# Side-chain swaps in a nanobody against a Rieske protein

The target is a Rieske (2Fe-2S) protein from Calditrichota, possibly a single domain of it: MSAGWIKAAPARKVKERFGLGIKLNGLSIALFRHGGKVYALKNRCSHQGAPIHDGYVKEGYAVCPHHQWQFRLSDGAFINNEHIKLPTYPVREEDGIIYILLDNNRNEE

The starting binder is a 115-residue nanobody: QVQLVESGGGLVQAGGSLRLSCAASGFTTRIDVMAWYRQAPGKEREWVAAIISDDGETKYADSVKGRFTISRDNAKNTVYLQMNSLKPEDTAVYYCYVDAKNQYWGQGTQVTVSA

Here is the predicted structure of the unmutated complex.
């Protein structure tokens, strides 16, 4: 795995529908599986820090159960105002392992 | 018309048990998720447990793991919350929640756990 990619979790632990919370280099991250693909968002559904990983997937959104806020898995956009976004992270699934890129290395394209 | 009717609340001593029920009726769309929430006096409503209708997968807030069990009778569209080893901190109004096409809330049932 190239520089910047960090081993996050076994792929088998990220099931469809419910999220998985992890800690990675001091960051709290929520993982969700939707249609076989894994997505990673910062694990916070409000400015008060409630964990979004307690939620579930509905139609491409992570639904946070704490205030029923919905954030699009692909880019973190809040359903009621797309200018509000949770940070998201690139994800790779390779040989049964989920990897996350914490420092987005777009310069190597 | 959609209705969510909770029952089974009451007064119980610490260490005791209660079983809550929520009967869901009047839904014309498929129920996707059923859940329990609670709200203690002066606090925001907080999530307790959820169950996925299709496969019965469950998830719990950390504060209730190992003590509470959510379950569902799909034939009756009824969700249950078995609450064991109750603590005074569990004192709250407990609300049933359903996510289908829309999100629906019951009116709540009071649970009081005395020391």
């Amino acid at each position: 795995m190239s520089a910047g990619w960090i081993k996050a979790a076994p792929a088998r632990k990220v099931k469809e529908r419910f999220g998985l919370g992890i800690k990675l280099n001091g960051l709290s991250i929520a993982l969700f599986r939707h249609g076989g693909k894994v997505y990673a968002l910062k694990n916070r559904c409000s400015h008060q820090g409630a964990p979004i990983h307690d939620g579930y997937v509905k139609e491409g959104y992570a639904v946070c159960p704490h205030h029923q806020w919905q954030f699009r898995l692909s880019d973190g956009a809040f359903i009621n105002n797309e200018h509000i976004k949770l940070p998201t992270y690139p994800v790779r699934e390779e040989d049964g392992i989920i990897y996350i890129l914490l420092d987005n290395n777009r310069n190597e394209e | 018309q959609v209705q969510l009717v909770e029952s089974g609340g009451g007064l119980v001593q610490a260490g005791g048990s209660l079983r809550l029920s929520c009967a869901a009726s009047g839904f014309t769309t498929r129920i996707d998720v059923m859940a329990w929430y609670r709200q203690a006096p002066g606090k925001e409503r907080e999530w307790v447990a959820a169950i996925i209708s299709d496969d019965g997968e469950t998830k719990y807030a950390d504060s209730v793991k190992g003590r509470f069990t959510i379950s569902r009778d799909n034939a009756k569209n009824t969700v249950y919350l078995q609450m064991n080893s109750l603590k005074p901190e569990d004192t709250a109004v407990y609300y049933c929640y359903v996510d289908a096409k829309n999100q629906y809330w019951g009116q709540g049932t009071q649970v009081t756990v005395s020391a």

The target's site comprises strand residues Arg17, Phe18, Gly19, Tyr56, Lys58, Val63 and Gln68, helical His53 and Asp54, and loop residues Gly55, Pro65, His66 and His67. Numbering is sequential along each chain, rather than by antibody convention.

Nothing here was measured: all structures and binding effects are computational predictions. Every swap is in the binder, and each mutant is compared with the parent sequence, the best design so far.

## Gln103Arg

Gln103, in CDR3, rests against the target's Gln68. Would an arginine mutant be predicted to bind less well? Yes, less well, so the parent stays. Arginine reaches the target's Gln70 instead, and the binder's Tyr97 loses its hydrogen bond to target Tyr56. The longer side chain may fit poorly here.

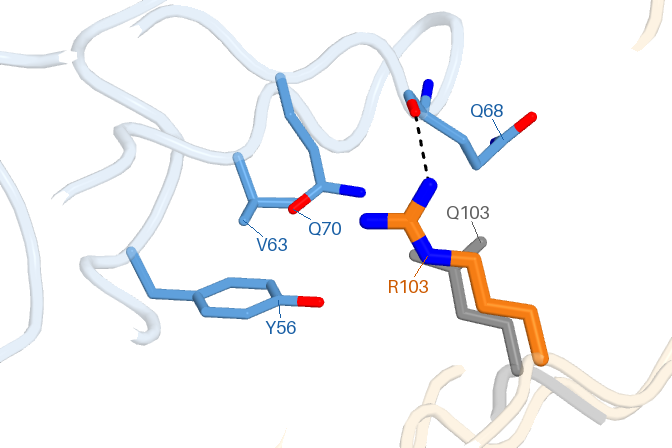
Gln103Arg near target Tyr56, Gln68 and Gln70, with the old side chain gray, the new one orange and target residues blue. Throughout, dashed lines are the polar contacts of just the one model drawn; only those that persist from model to model count as bonds in the text.

## Ile52Val

Ile52, in CDR2, touches the target's Arg17 and Phe18. With valine, does predicted binding go up, go down or stay flat? Flat, and the parent stays. Valine keeps both contacts, so isoleucine's extra carbon seems to add little.

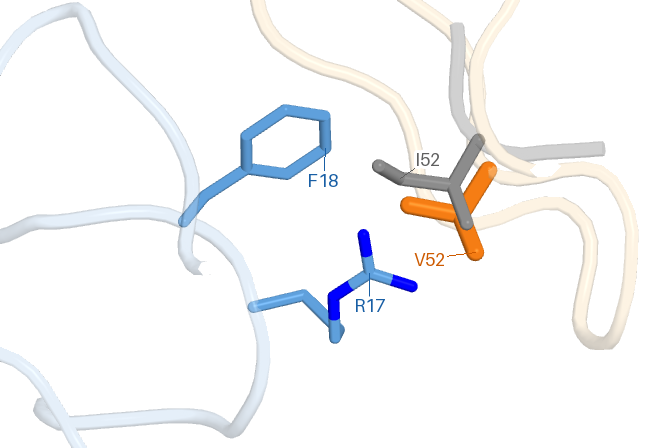
Ile52Val beside target Arg17 and Phe18.

## Ala50Phe/Ile52Leu

In CDR2, Ala50 touches only target Phe18, while Ile52 meets Arg17 and Phe18. Does this mutant lose predicted affinity? No, it gains, and becomes the parent. Phe50 spreads across the target's Phe18, Asp54, Gly55, Tyr56 and Pro65, and Leu52 meets Phe18 and Tyr56. Together they probably bury more of this aromatic patch.

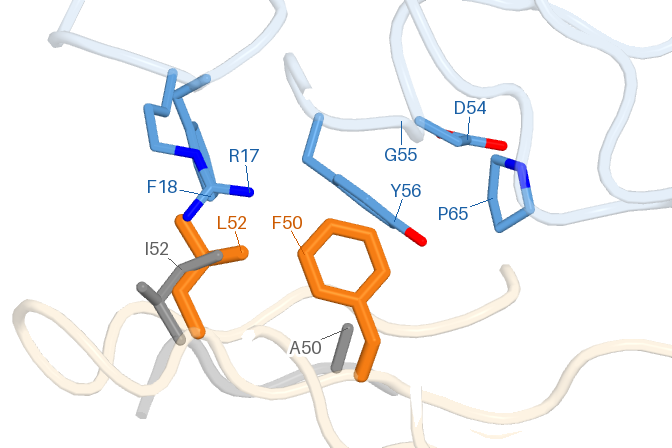
Ala50Phe/Ile52Leu with target Arg17, Phe18, Asp54, Gly55, Tyr56 and Pro65.

## Phe50Gly/Asp54Glu

Phe50 covers that patch, and the binder's Asp54, also in CDR2, forms a salt bridge with target Arg17. Is the predicted effect of these swaps enhancing, neutral or detrimental? Strongly detrimental, so both are dropped. Glu54 keeps the salt bridge, but Gly50 makes no stable contact. The missing ring is the likelier cause, though it is not tested alone.

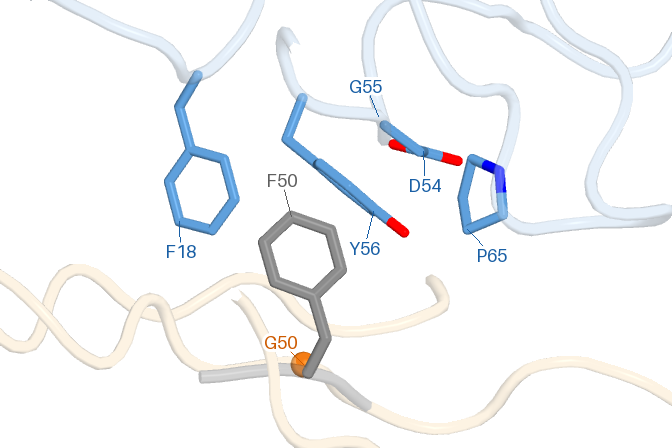
Phe50Gly with target Phe18, Asp54, Gly55, Tyr56 and Pro65.

## Asp99Thr/Ala100Pro

In CDR3, Asp99 hydrogen-bonds to target Tyr56 and forms a salt bridge with Lys58, which Ala100's backbone also bonds. Should these swaps go into affinity maturation? No, they are predicted to undermine binding. Pro100 keeps the backbone bond, but Thr99 offers only a hydrogen bond to Lys58. Losing the charge and the Tyr56 bond may be the cost.

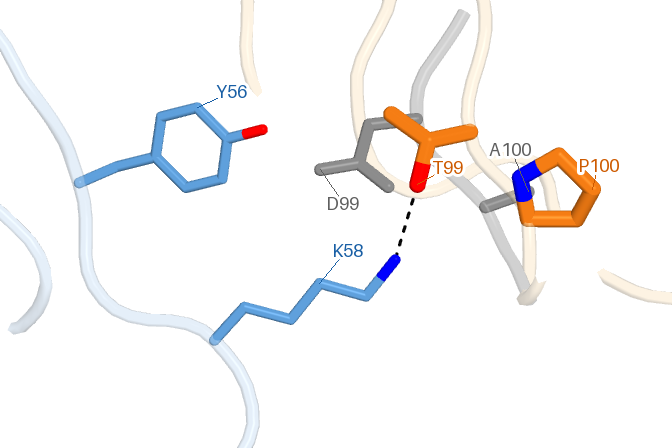
Asp99Thr/Ala100Pro beside target Tyr56 and Lys58.

## Thr58Ser

The binder's Thr58, in CDR2, only grazes target Phe18. Is serine expected to weaken binding? No, predicted binding improves, and this mutant becomes the parent. Serine grazes Phe18 just as threonine does, so the contacts do not explain the gain.

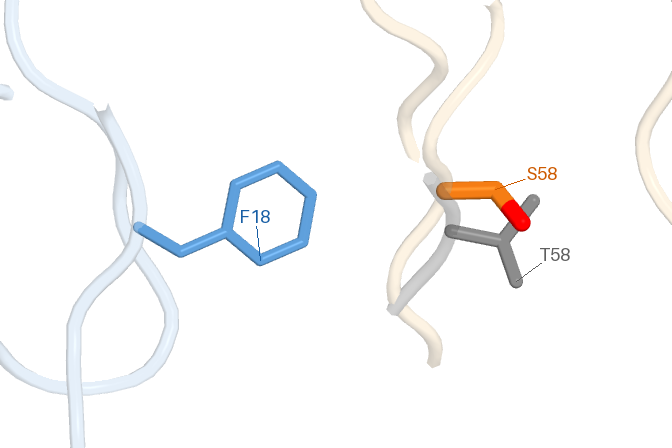
Thr58Ser near target Phe18.

## Asp99Ala/Gln103Asp

Asp99 holds the target's Tyr56 and Lys58, while Gln103 now just brushes Lys58. Which way, if any, do these swaps move predicted binding? Down, and the parent stays. Asp103 forms its own salt bridge with Lys58, but Ala99 hardly reaches either partner. A nearby charge apparently cannot replace Asp99.

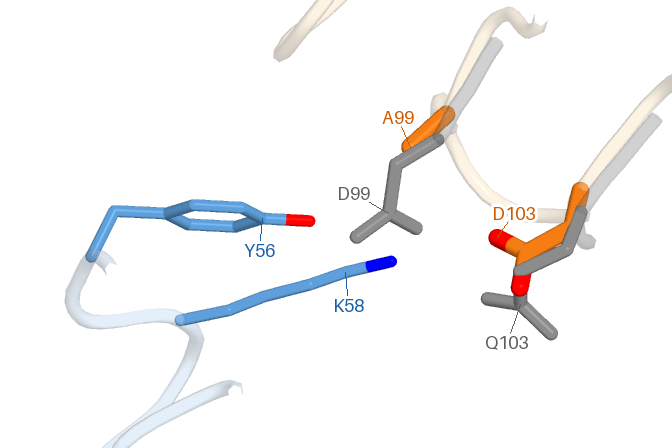
Asp99Ala/Gln103Asp with target Tyr56 and Lys58.

## Asp54Asn/Asp99Ser

The binder's Asp54 now only skims target Arg17, and Asp99 bridges Tyr56 and Lys58. Does removing both charges cost predicted affinity? Yes, so neither swap is kept. Asn54 hydrogen-bonds to Arg17 and Ser99 to Lys58, but the Lys58 salt bridge and Tyr56 bond vanish. Either swap could contribute to the loss.

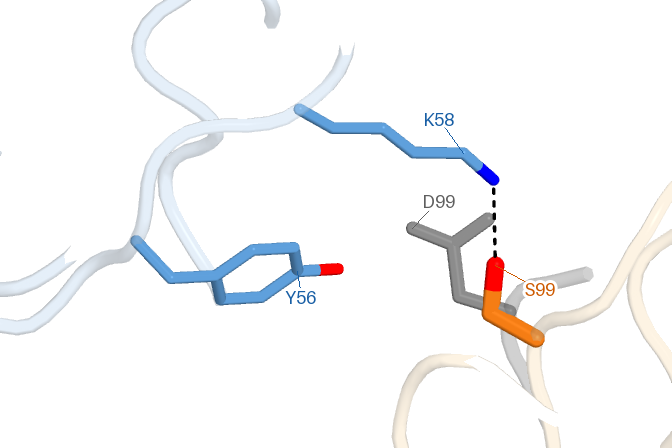
Asp99Ser beside target Tyr56 and Lys58.

## Leu52Met/Ser58Gly

Leu52 now lies against target Arg17, Phe18 and Tyr56, and Ser58 grazes Phe18. How would you classify this pair's predicted effect? Neutral, so the parent stays. Met52 keeps the same partners, while Gly58 has no lasting contact. Flexible, nonpolar methionine seems able to stand in for leucine.

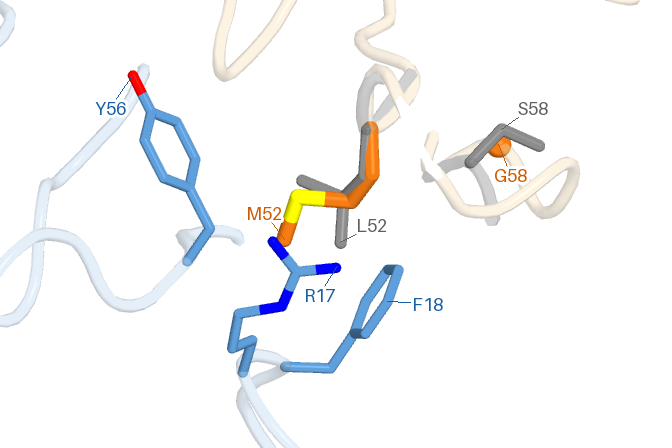
Leu52Met/Ser58Gly with target Arg17, Phe18 and Tyr56.

## Leu52Ile/Asp54Trp

Leu52 spans target Arg17, Phe18 and Tyr56, with the binder's Asp54 just reaching Arg17. Are these swaps worth carrying forward? No, they are predicted to undermine binding severely. Ile52 loses Arg17, Trp54 scarcely meets it, and the binder's Asp32 loses its salt bridge to it. A bulky, uncharged ring may suit the arginine's surroundings poorly, though both swaps could contribute.

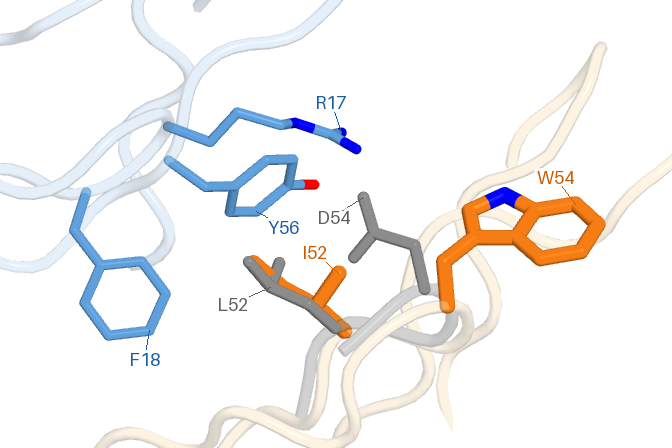
Leu52Ile/Asp54Trp with target Arg17, Phe18 and Tyr56.

## Asp99Glu

Asp99 bonds to target Tyr56 and pairs with Lys58. Would glutamate, with the same charge, be predicted to bind less well? Yes, and the parent stays. Glu99 keeps all those interactions, so the contacts do not explain the drop. Perhaps its extra methylene makes the same bonds harder to hold.

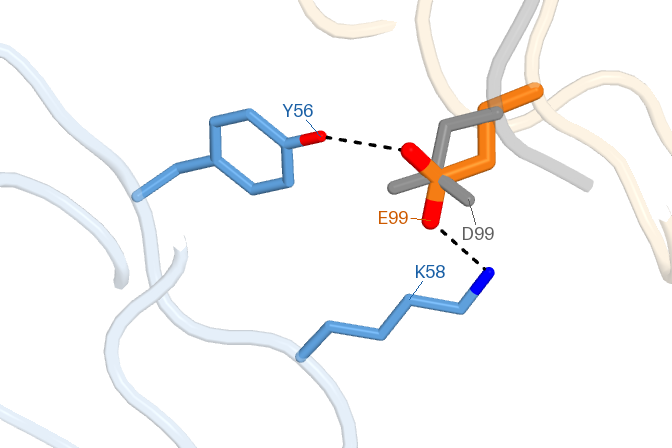
Asp99Glu beside target Tyr56 and Lys58.

## Leu52Ile

Leu52 contacts target Arg17, Phe18 and Tyr56. With isoleucine alone, is predicted binding up, down or flat? Down, so leucine stays. Ile52 keeps Arg17 and Phe18 but loses Tyr56. In both mutants that restore isoleucine it misses one of leucine's partners, suggesting that branching next to the backbone limits its coverage.

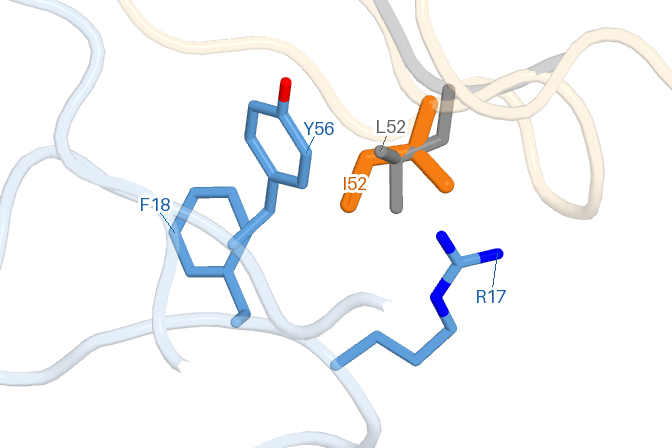
Leu52Ile with target Arg17, Phe18 and Tyr56.

## Thr29Ser/Phe50Ala

Thr29, in CDR1, has no stable target contact, while Phe50 now covers target Phe18, Gly55 and Tyr56. Is this mutant expected to lose affinity? Yes, and the parent stays. Ser29 also sits apart from the target, Ala50 reaches only Phe18, and the binder's Trp47 loses target His66. The smaller side chain at 50 probably leaves the patch underfilled.

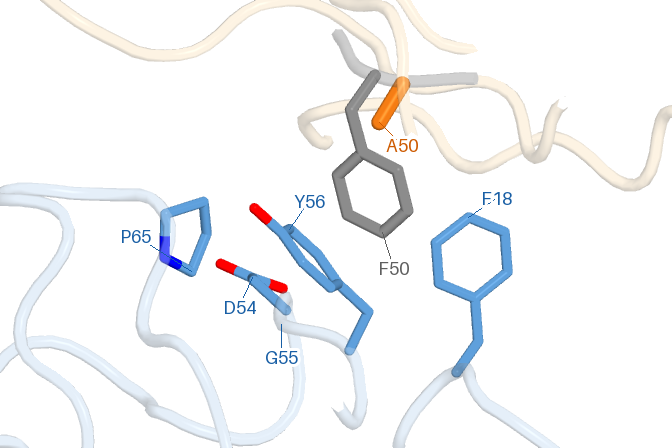
Phe50Ala with target Phe18, Asp54, Gly55, Tyr56 and Pro65.

## Asp32Met/Asp54Asn

Asp32, in CDR1, forms a salt bridge with target Arg17, which the binder's Asp54 skims. Are these swaps predicted to be enhancing, neutral or detrimental? Detrimental, so both are dropped. Met32 touches target Lys58 and makes a backbone hydrogen bond with Arg17, and Asn54 also bonds to Arg17. Neutral partners seem a poor exchange for negative charge here.

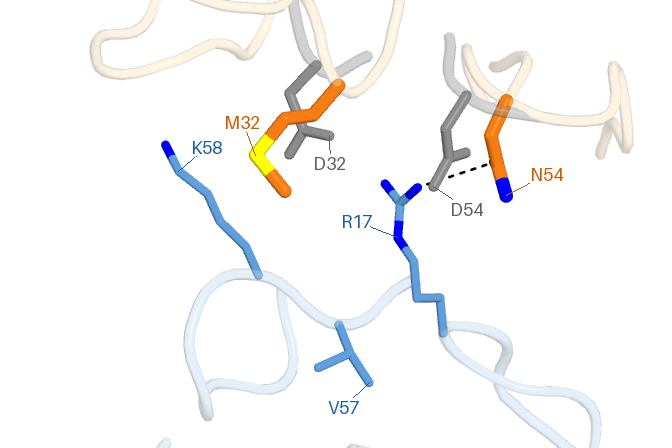
Asp32Met/Asp54Asn with target Arg17, Val57 and Lys58.

## Asp99Leu

Asp99 makes polar bonds to target Tyr56 and Lys58. Does leucine deserve a place in the next round? No, predicted binding falls sharply. Leu99 touches both residues but can bond to neither. The binder's Ala100 loses its backbone bond to Lys58, and Asp32 switches from target Arg17 to Lys58. A nonpolar group here appears to unsettle the surrounding polar network.

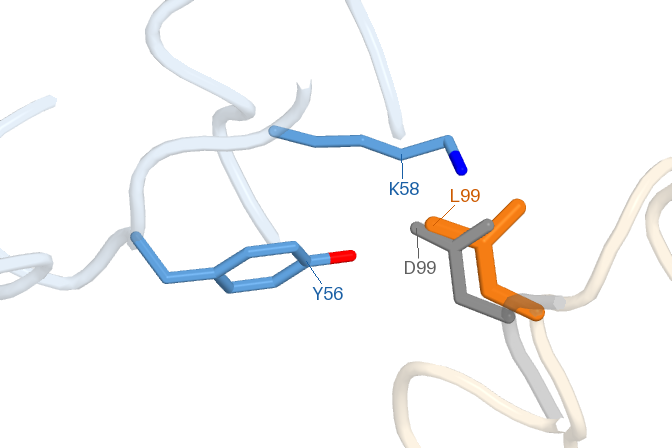
Asp99Leu beside target Tyr56 and Lys58.

## Asp55Thr/Glu57Gly

In CDR2, Asp55 has no lasting target contact, while Glu57 touches target Phe18 and now forms a salt bridge with Lys15. Would this mutant be predicted to bind less well? No, better, and it becomes the parent. Thr55 stays clear of the target, and Gly57 only brushes Phe18, without the salt bridge. The contacts do not explain the gain, and neither swap can take the credit alone.

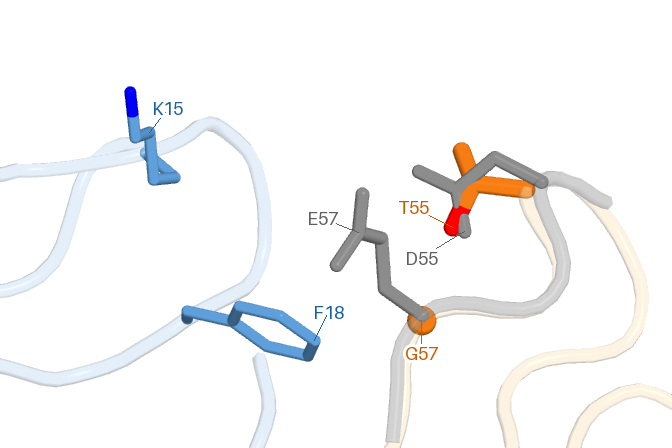
Asp55Thr/Glu57Gly near target Lys15 and Phe18.

## Gly57Phe/Tyr97Asn

Gly57 brushes target Phe18, and Tyr97, in CDR3, rests against target Gln68. Does predicted binding rise, fall or hold? It falls, and the parent stays. Phe57 lies against Phe18 and Asn97 hydrogen-bonds to Gln68. Losing tyrosine's broad ring or glycine's flexibility may outweigh those contacts.

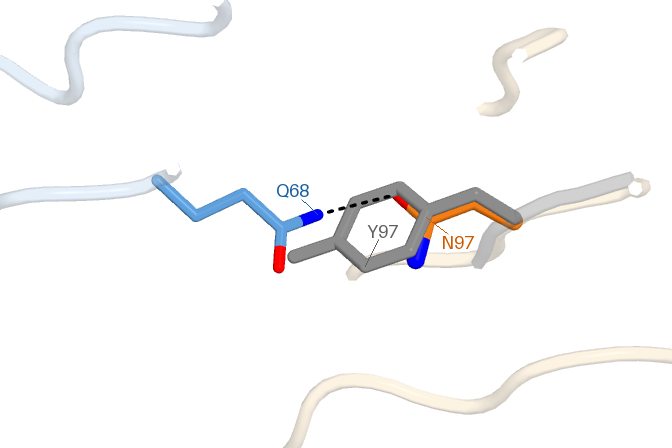
Tyr97Asn beside target Gln68.

## The final design

The best design carries Ala50Phe/Ile52Leu/Asp55Thr/Glu57Gly/Thr58Ser, all in CDR2. It is predicted to bind far better than the starting nanobody, with a confidently modelled interface.

Its sequence is: QVQLVESGGGLVQAGGSLRLSCAASGFTTRIDVMAWYRQAPGKEREWVAFILSDTGGSKYADSVKGRFTISRDNAKNTVYLQMNSLKPEDTAVYYCYVDAKNQYWGQGTQVTVSA

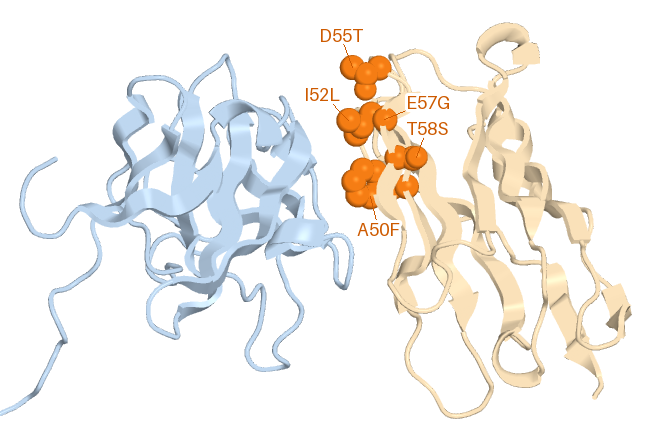
The final complex, with the target pale blue, the binder pale orange and the side chains that differ from the start as orange spheres.

## What this target wants

The predictions favor nonpolar coverage of the target's Phe18 and Tyr56, with phenylalanine at binder position 50 and leucine, or perhaps methionine, at 52. They also favor negative charge facing the basic residues. Aspartate at 99 serves target Tyr56 and Lys58, and every mutant replacing it fares worse, even with glutamate. The binder's Asp32 and Asp54 pair with target Arg17, though neither is tested alone.

The binder's Val33, Tyr37, Trp47, Lys59, Tyr97, Ala100 and Trp105 complete the modelled interface. Among them, the aromatic rings cover the target's Pro65, His66 and Gln68, and Lys59 bonds to the backbone of target Gly19 and His53. At the edge of the interface, the predictions favor Thr55 with Gly57, and Ser58, for reasons the contacts leave open.

They argue against small residues at 50, isoleucine at 52 alongside Phe50, arginine at 103 and especially leucine at 99, and they cast doubt on tryptophan at 54. A new hydrogen bond or salt bridge does not by itself mean better predicted binding.